# Substitutions in a minibinder against GreA

The target is transcription elongation factor GreA from Candidatus Roizmanbacteria.

Target sequence: MKKVQLTKDGYDALEKEHLELVNLKKQKAIDRLQKARAMGDLSENSEYSAAKEDLAFIEGRIRELETLLKQAEIVNQKQANGKINIGCKVTVLKDGTKEIYTIVGEFEANPMEKKLSATSPIGKALLGKKIGETVKVDVPVGKLTYQIIDIKNG

Starting binder: SEAKAEEDAKVLQWAAAVALKEARGGSEEEVERLFSDALWAYLFGAVKEPPEEIVRAVPEEERERLLRRLRKKMPRLLRR

Structure prediction before any mutation:
């Protein structure tokens, strides 16, 4: 079975979401569907369809989470020899601006939270680097240059 | 390499198509924001294989016009 690398925090978040869906939201969706069936044909066409979509979405997400959690391998990251690894928070200098990225597994990537996949163009270039190194990354818009100024464990 | 250049071109065309389709008559600033968001999603690894169907849904001429306009602004668009 293929392993999915997750940080401890990422695994815990997915597990919490799974429990919330299974224990709370699925039942609420079922209740909504039952109420819609009780309302009759005209109400059933609009509200029944919405209730079915809600339940289908929830059930689909539950299956997805079960697959991810089953395939999960928690990467308990420490920078090894001062080198960037999955789970590290890396502070970089980019075009005169400091940015902090968390290096995460493939399924945890989130630009809005600065969670950068180890398999992404930027993540691959940062893995294995040390404080003080300058990294150049070839991207679709040219080259990005980063200087690594701090590395912290997760 | 040529494989990297081809991948880069696909990503840029995809990001342009996403921006043009999602903006739906929005301002130039909205188009630029959506383009930047798509690029960052790819660069962060949230998108691994840009879908080609979205590219084909937007005329090539429109995508190329957007990319030419954005060429001067690319460094700024990636400072988010």
């Amino acid at each position: 079975m293929k392993k999915v690398q997750l940080t401890k925090d990422g695994y815990d978040a997915l597990e919490k979401e799974h429990l919330e869906l299974v224990n709370l939201k699925k039942q609420k969706a079922i209740d909504r569907l039952q109420k819609a069936r009780a309302m009759g044909d005209l109400s059933e066409n609009s509200e029944y369809s919405a209730a079915k979509e809600d339940l289908a979405f929830i059930e689909g997400r539950i299956r997805e989470l079960e697959t991810l959690l089953k395939q999960a391998e928690i990467v308990n990251q420490k920078q090894a020899n001062g080198k960037i690894n999955i789970g590290c928070k890396v502070t970089v200098l980019k075009d005169g601006t400091k940015e902090i990225y968390t290096i995460v597994g493939e399924f945890e990537a989130n630009p809005m939270e600065k969670k950068l996949s180890a398999t992404s163009p930027i993540g691959k270039a940062l893995l294995g680097k040390k404080i003080g190194e300058t990294v150049k990354v070839d991207v679709p818009v040219g080259k990005l240059t980063y200087q690594i100024i701090d590395i912290k464990n997760g | 390499s040529e494989a990297k250049a081809e991948e880069d071109a696909k990503v840029l065309q995809w990001a342009a198509a996403v921006a043009l389709k999602e903006a739906r008559g929005g301002s130039e600033e909205e188009v630029e924001r959506l383009f930047s968001d798509a690029l960052w999603a790819y660069l962060f690894g949230a998108v691994k294989e840009p879908p080609e169907e979205i590219v084909r849904a937007v005329p090539e001429e429109e995508r190329e016009r957007l990319l030419r306009r954005l060429r001067k602004k690319m460094p700024r668009l990636l400072r988010r």

All structures and binding effects here are computed, not measured.

## Step 1: glutamate 7 to glutamine

Changing binder glutamate 7 to glutamine ranks far lower than the parent, the best design so far. Glu7, in helix 1, has no steady target contact, yet the variant cannot be placed reliably on GreA. The contacts don't explain this, and the parent stays.

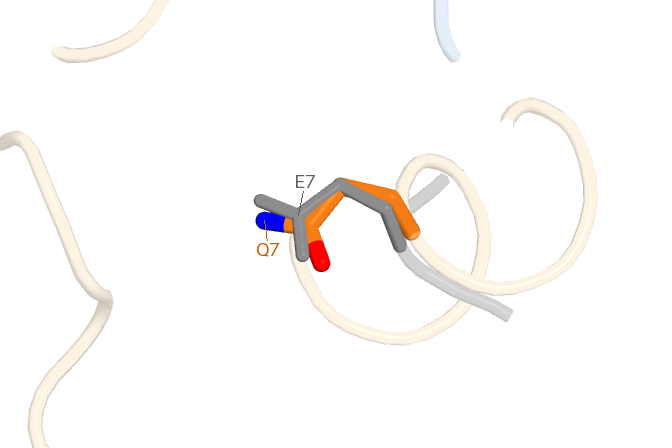
Glutamate 7 to glutamine on the parent's pose, with the old side chain gray and the new orange; target residues, blue in these close-ups, are too distant to appear. Throughout, dashed lines are the polar contacts of just the one model drawn; the text counts only contacts that most of the models share.

## Step 2: alanine 38 to proline

With alanine 38 to proline, computed binding goes down sharply. Ala38 has no lasting hold on the target, but it sits in helix 2, which supplies much of the interface. Proline lacks a backbone NH and may distort that helix, which would account for the uncertain pose.

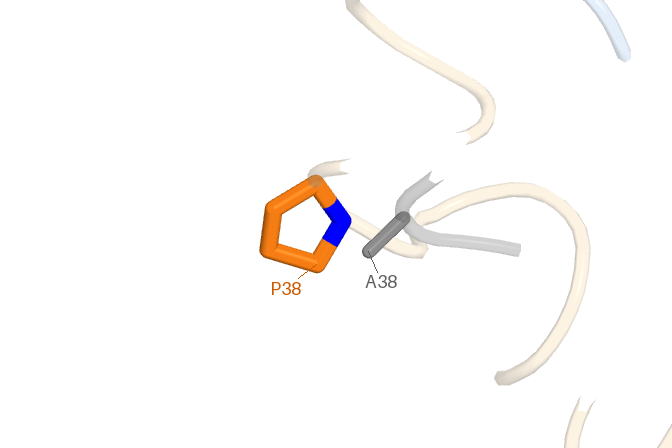
Alanine 38 to proline, with no target residue nearby.

## Step 3: methionine 74 to tryptophan

Methionine 74 to tryptophan makes a much poorer predicted binder. Met74, in helix 4, rests against target Val141, while the variant has no dependable pose. A rigid double ring may not fit where a flexible chain does.

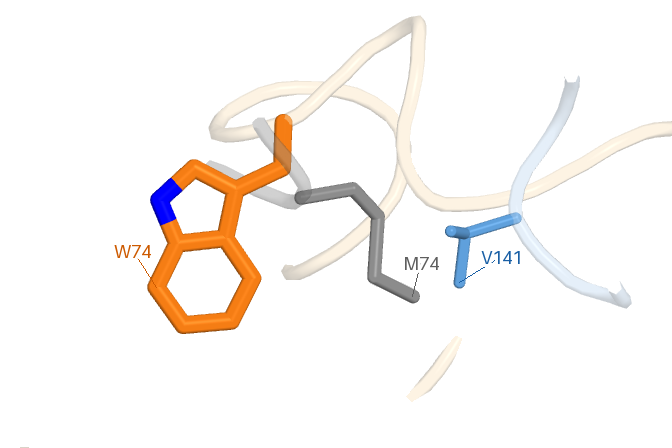
Methionine 74 to tryptophan on the parent's pose, beside target Val141.

## Step 4: leucine 12 to tyrosine, leucine 43 to histidine, alanine 46 to lysine

Predicted affinity is far lower with these substitutions. In the parent, Leu12 meets target Pro140, the loop residue Ala46 meets target Pro111, and Leu43 nestles against target Pro121, Ile122 and Val139. The variant's placement is uncertain. More polar side chains plausibly suit these greasy spots badly, though none can be singled out.

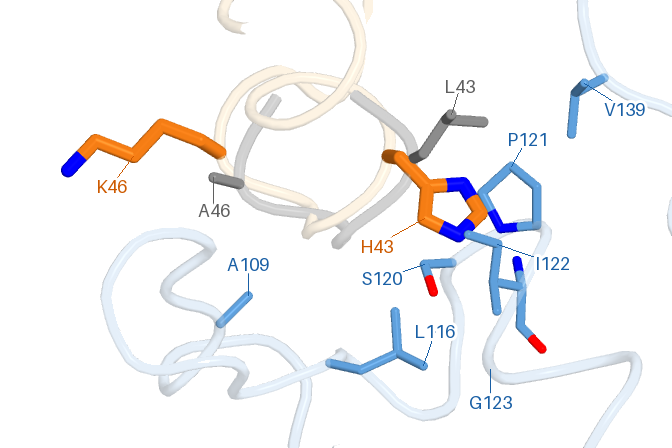
Leucine 43 to histidine and alanine 46 to lysine on the parent's pose, near target Ala109, Pro121, Ile122 and Val139.

## Step 5: tyrosine 42 to isoleucine, arginine 79 to histidine, arginine 80 to glutamate

This combination ranks far lower. The binder's Tyr42 lies against target Pro121, a favorable ring-on-ring pairing, while its terminal arginines only graze the area around target Lys94. No clear pose emerges, and the lost ring cannot be separated from the altered charge.

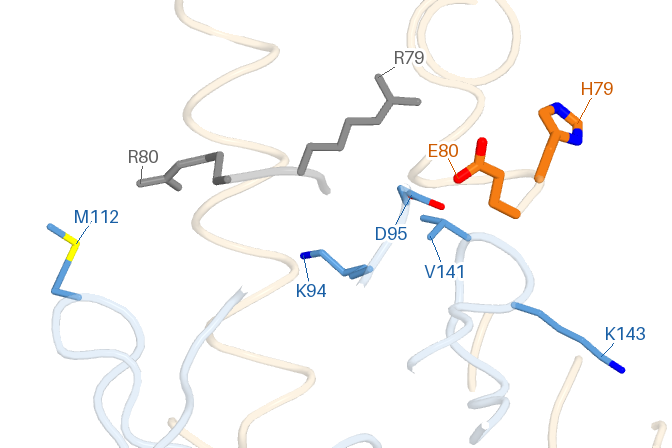
Arginine 79 to histidine and arginine 80 to glutamate on the parent's pose, near target Lys94 and Asp95.

## Step 6: arginine 79 to glutamate

Computed binding drops steeply with arginine 79 to glutamate alone. Arg79 just brushes target Lys94 and Asp95, and the variant finds no convincing pose. Repulsion from Asp95 is possible, but so faint a contact is a thin explanation.

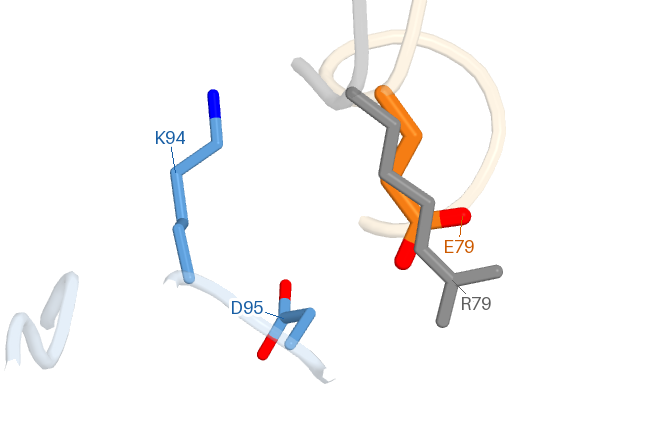
Arginine 79 to glutamate on the parent's pose, beside target Lys94 and Asp95.

## Step 7: phenylalanine 44 to leucine

Phenylalanine 44 to leucine gives a far poorer predicted binder. Phe44, at the end of helix 2, sits among target Tyr101, Pro111, Lys114, Lys115 and Leu116, and forms a backbone-to-backbone hydrogen bond with target Ser117. The leucine variant cannot be positioned with confidence. Its branched shape may fit this pocket badly.

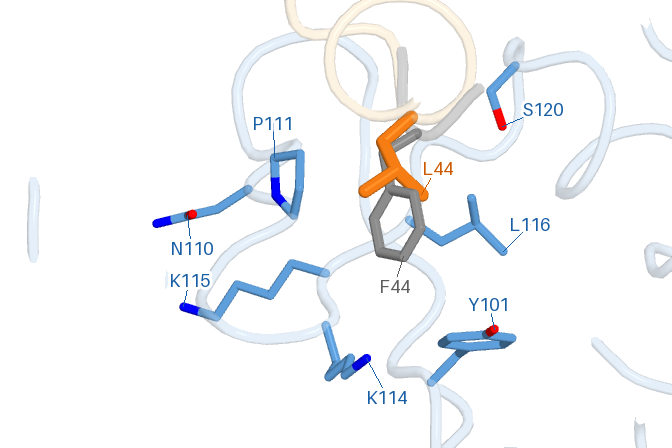
Phenylalanine 44 to leucine on the parent's pose, among target Tyr101, Pro111 and Leu116.

## Step 8: aspartate 8 to glutamine

Predicted affinity is much lower for aspartate 8 to glutamine. Asp8, in helix 1, leans on target Pro140, and the variant's pose is unresolved. That modest contact doesn't explain the size of the loss.

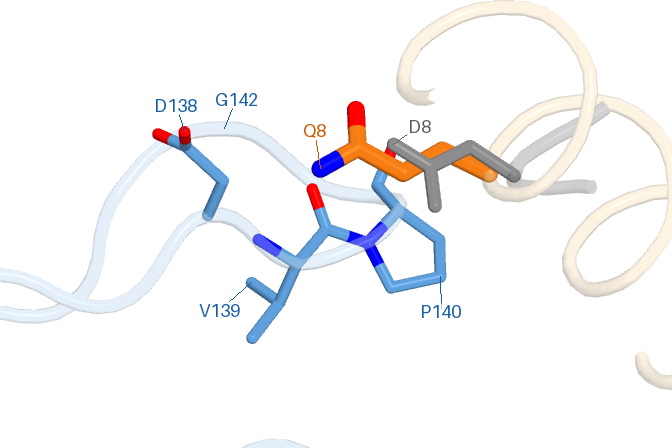
Aspartate 8 to glutamine on the parent's pose, near target Asp138 and Pro140.

## Step 9: phenylalanine 44 to alanine

Phenylalanine 44 to alanine ranks about level with the parent and is not adopted. Ala44 gives up most of the pocket but keeps target Pro111 and the backbone bond to target Ser117, while binder Leu39 picks up target Pro140. The ring therefore looks dispensable, and leucine's trouble is unlikely to be simply lost bulk.

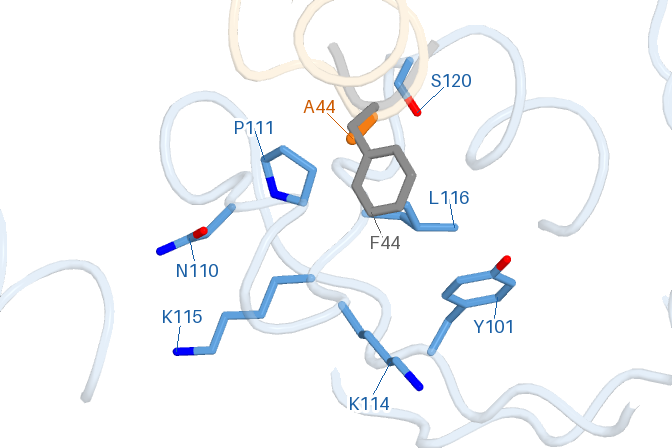
Phenylalanine 44 to alanine, among target Tyr101, Pro111 and Leu116.

## Step 10: lysine 4 to arginine, aspartate 8 to phenylalanine, alanine 46 to proline

Computed binding is essentially unchanged by this set, so the parent stays. Arg4 forms a salt bridge with target Asp138, replacing Lys4's hydrogen bond to its backbone. Phe8 spreads beyond target Pro140 to Asp138 and Val139, and Pro46 touches target Ala109 as well as Pro111. The broader contact brings no net predicted gain.

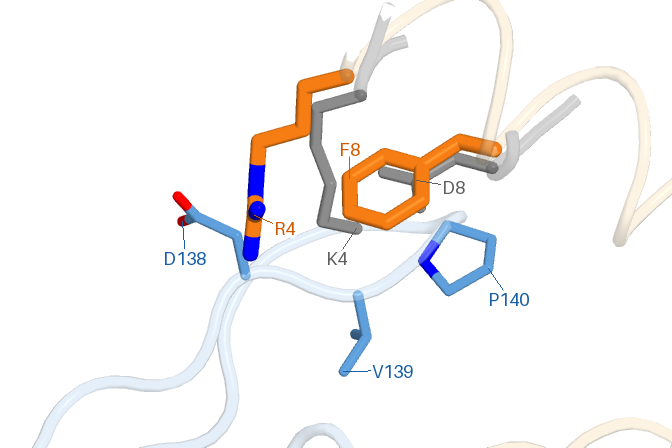
Lysine 4 to arginine and aspartate 8 to phenylalanine, along target Asp138, Val139 and Pro140.

## Step 11: aspartate 8 to tyrosine, tyrosine 42 to alanine, phenylalanine 44 to leucine

The result is a much poorer predicted binder, with no trustworthy pose. The original residues touch target Pro140, Pro121 and the Tyr101 pocket, respectively. Leu44 does comparable damage alone, so this says little about the other substitutions.

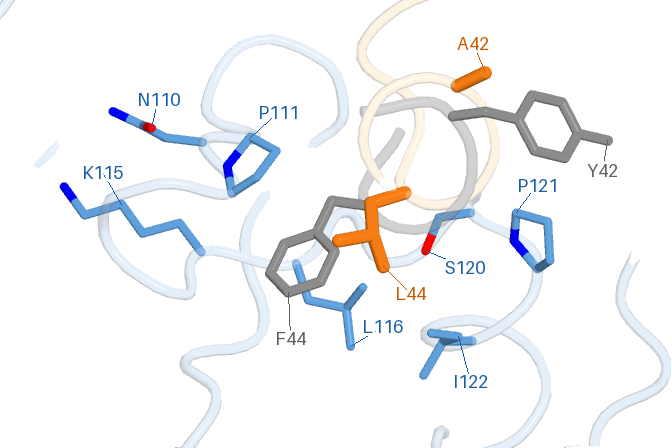
Tyrosine 42 to alanine and phenylalanine 44 to leucine on the parent's pose, near target Pro111, Leu116 and Pro121.

## Step 12: leucine 34 to arginine

Predicted affinity is higher with leucine 34 to arginine, and this becomes the parent. Neither side chain at this helix 2 position steadily contacts GreA. However, binder Trp40 now reaches target Leu144, and binder Phe44 reaches target Ile122. The benefit seems indirect, perhaps from a small change in how the helix sits.

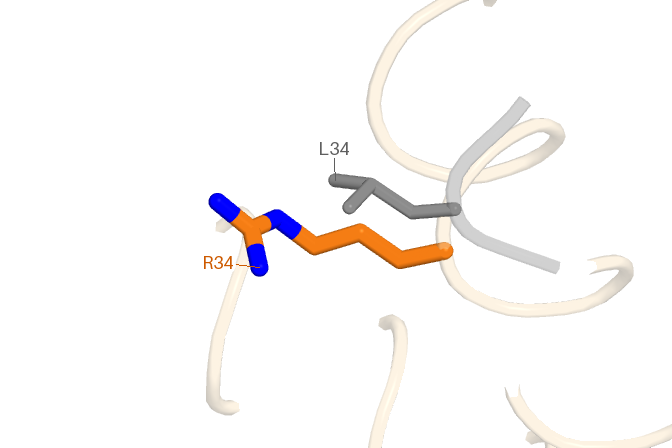
Leucine 34 to arginine, with no target residue in range.

## Step 13: valine 11 to glutamine, leucine 12 to isoleucine, leucine 78 to asparagine

Together these rank far below the new parent. Binder Val11 and Leu12 cover target Pro140, while Leu78, in helix 4, lies against target Val139, Val141, Gly142 and Leu144. The variant has no well-defined pose. Polar amides may serve these nonpolar surfaces poorly, but the individual effects are unknown.

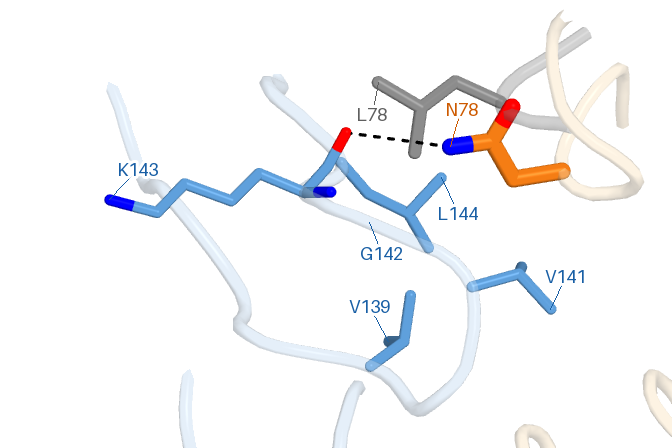
Leucine 78 to asparagine, near target Val139, Val141 and Leu144.

## Step 14: glutamate 7 to glutamine, lysine 48 to glutamate, glutamate 64 to arginine, proline 75 to arginine

Computed binding goes up, and all four substitutions are carried forward. Binder positions 7, 64 and 75 make no steady target contact before or after. In the loop, Lys48's salt bridge to target Glu106 gives way to Glu48 sitting close to that like charge, which is normally unfavorable.

The contacts don't explain the gain. Removing a proline might steady helix 4, but that is not tested alone. Gln7, so costly in step 1, is tolerated in this background.

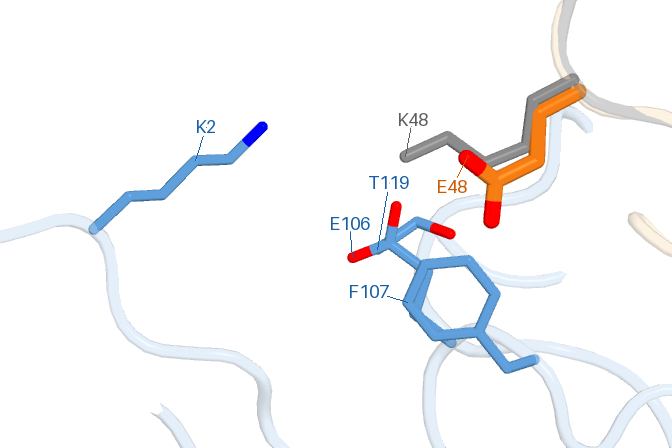
Lysine 48 to glutamate, near target Glu106 and Thr119.

## Step 15: leucine 39 to tryptophan, tyrosine 42 to leucine, phenylalanine 44 to tyrosine, arginine 79 to tyrosine

Predicted affinity is far lower for this group, and its pose is in doubt. In the parent, Leu39 touches target Pro140 and Val141, Tyr42 covers target Pro121, Phe44 fills its pocket, and Arg79 is peripheral. Crowding by Trp39 or loss of the Tyr42 ring could contribute, but neither is isolated.

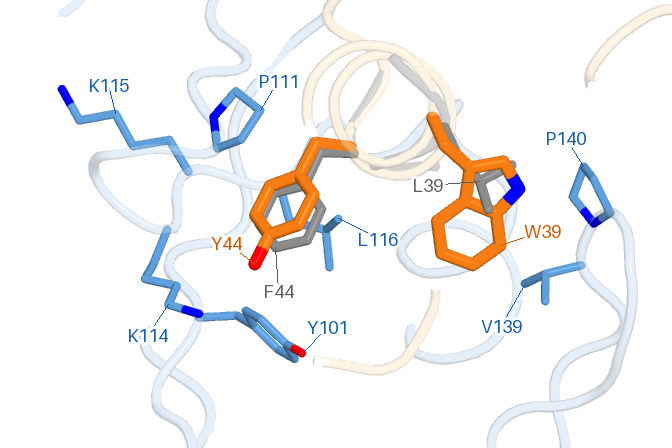
Leucine 39 to tryptophan and phenylalanine 44 to tyrosine, near target Tyr101, Leu116 and Pro140.

## Step 16: phenylalanine 44 to tryptophan, alanine 46 to valine, leucine 78 to arginine

This variant is a better predicted binder and replaces the parent. Trp44 keeps the target's Tyr101 pocket and the Ser117 backbone bond, though it loses Ile122. Val46 spans target Ala109 and Pro111, where the parent's alanine reaches only Ala109.

Arg78 loses target Val139 but still lies along Val141, Gly142 and Leu144, and adds a hydrogen bond to the Val141 backbone. Arginine's long stem can cover nonpolar surface while its tip donates hydrogen bonds. Binder Leu77 also gains contact with target Val141. The credit belongs to the group.

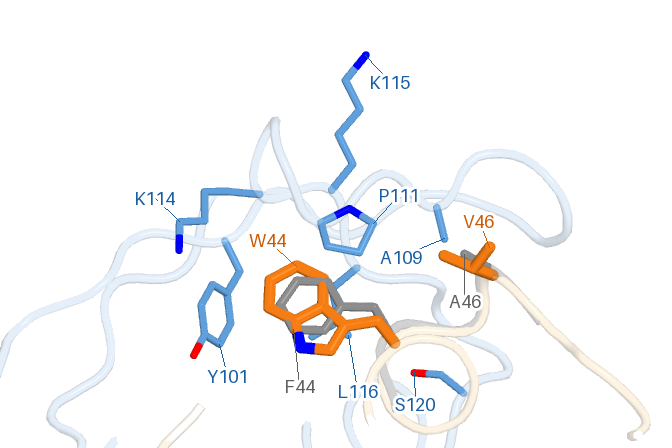
Phenylalanine 44 to tryptophan and alanine 46 to valine, among target Tyr101, Ala109, Pro111 and Leu116.

## Step 17: leucine 43 to valine

Leucine 43 to valine ranks much lower. Val43 still touches target Ile122 and Val139 but loses Pro121 and the backbone hydrogen bond to Ser120. Binder Tyr42 gains target Pro140, while binder Glu48 and Leu77 slip off target Glu106 and Val141. The shorter, beta-branched side chain probably shifts the binder's seating.

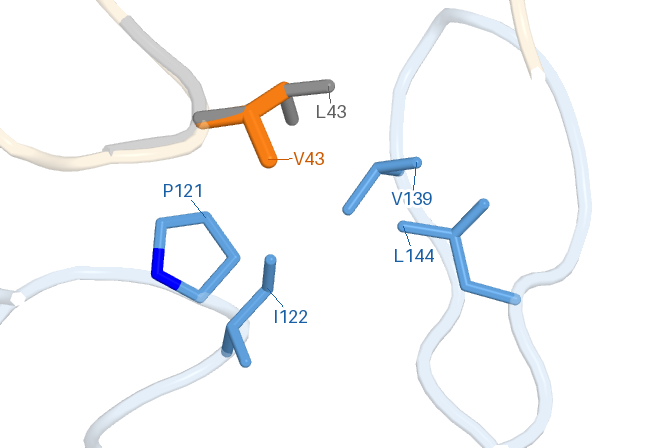
Leucine 43 to valine, with the parent laid onto the new pose, near target Pro121, Ile122 and Val139.

## Step 18: leucine 43 to arginine, glutamate 48 to arginine, leucine 77 to valine, arginine 80 to lysine

Computed binding falls heavily with this set, and no reliable pose remains. In the parent, Leu43 fills its hydrophobic site, Glu48 hydrogen-bonds to target Thr119, Leu77 meets target Val141, and Arg80 makes a backbone hydrogen bond with target Lys94. Burying a charge at position 43 is a plausible cause, though not a proven one.

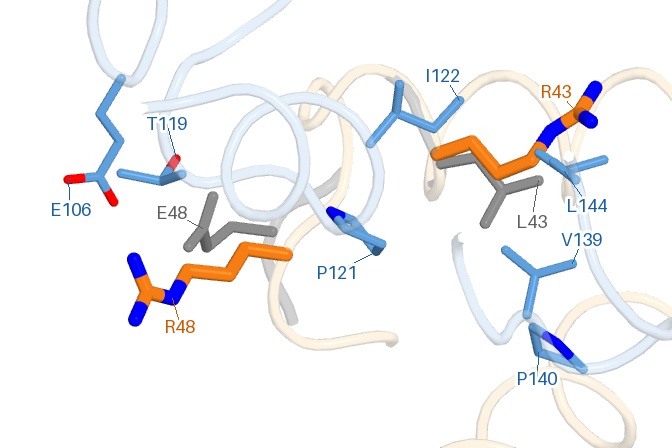
Leucine 43 to arginine and glutamate 48 to arginine on the parent's pose, near target Glu106, Thr119, Pro121 and Ile122.

## The resulting design

The best design comes from step 16. It carries Gln7, Arg34, Trp44, Val46, Glu48, Arg64, Arg75 and Arg78, ranks far higher than the start, and has a confidently predicted interface.

Final binder: SEAKAEQDAKVLQWAAAVALKEARGGSEEEVERRFSDALWAYLWGVVEEPPEEIVRAVPEEERRRLLRRLRKKMRRLRRR

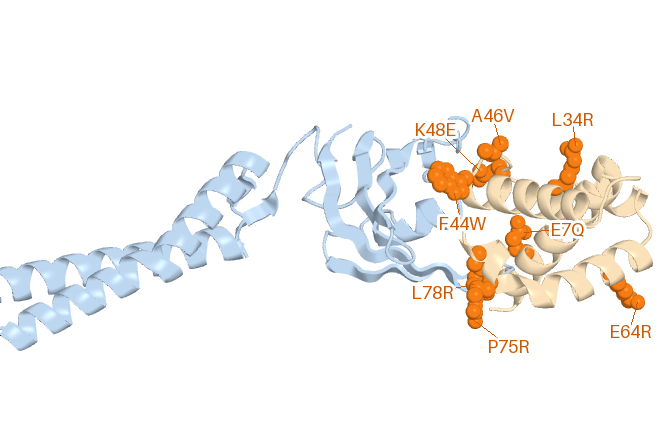
The final complex, with the target pale blue, the binder pale orange and the substituted side chains as orange spheres.

## What GreA wants from a binder

The predictions favor a mostly hydrophobic interface built on helix 2. Keep binder Leu43 against target Pro121, Ile122 and Val139, with Trp40 and Tyr42 alongside, although the case for Tyr42 rests on grouped substitutions. At binder position 44, the favored design has tryptophan and a backbone bond to target Ser117, with Val46 nearby. Phenylalanine and alanine are also tolerated at 44.

The target's Pro140–Val141 loop is covered by nonpolar binder residues Val11, Leu12, Leu39, Met74 and Leu77. Binder Lys4 and Arg78 add hydrogen bonds to the target backbone along this stretch.

The predictions argue against proline at binder position 38, valine at 43, leucine at 44, tryptophan at 74, glutamine at 8 and glutamate at 79. Extra contacts and salt bridges do not guarantee higher predicted affinity, and positions away from the interface, such as 7 and 34, can matter too.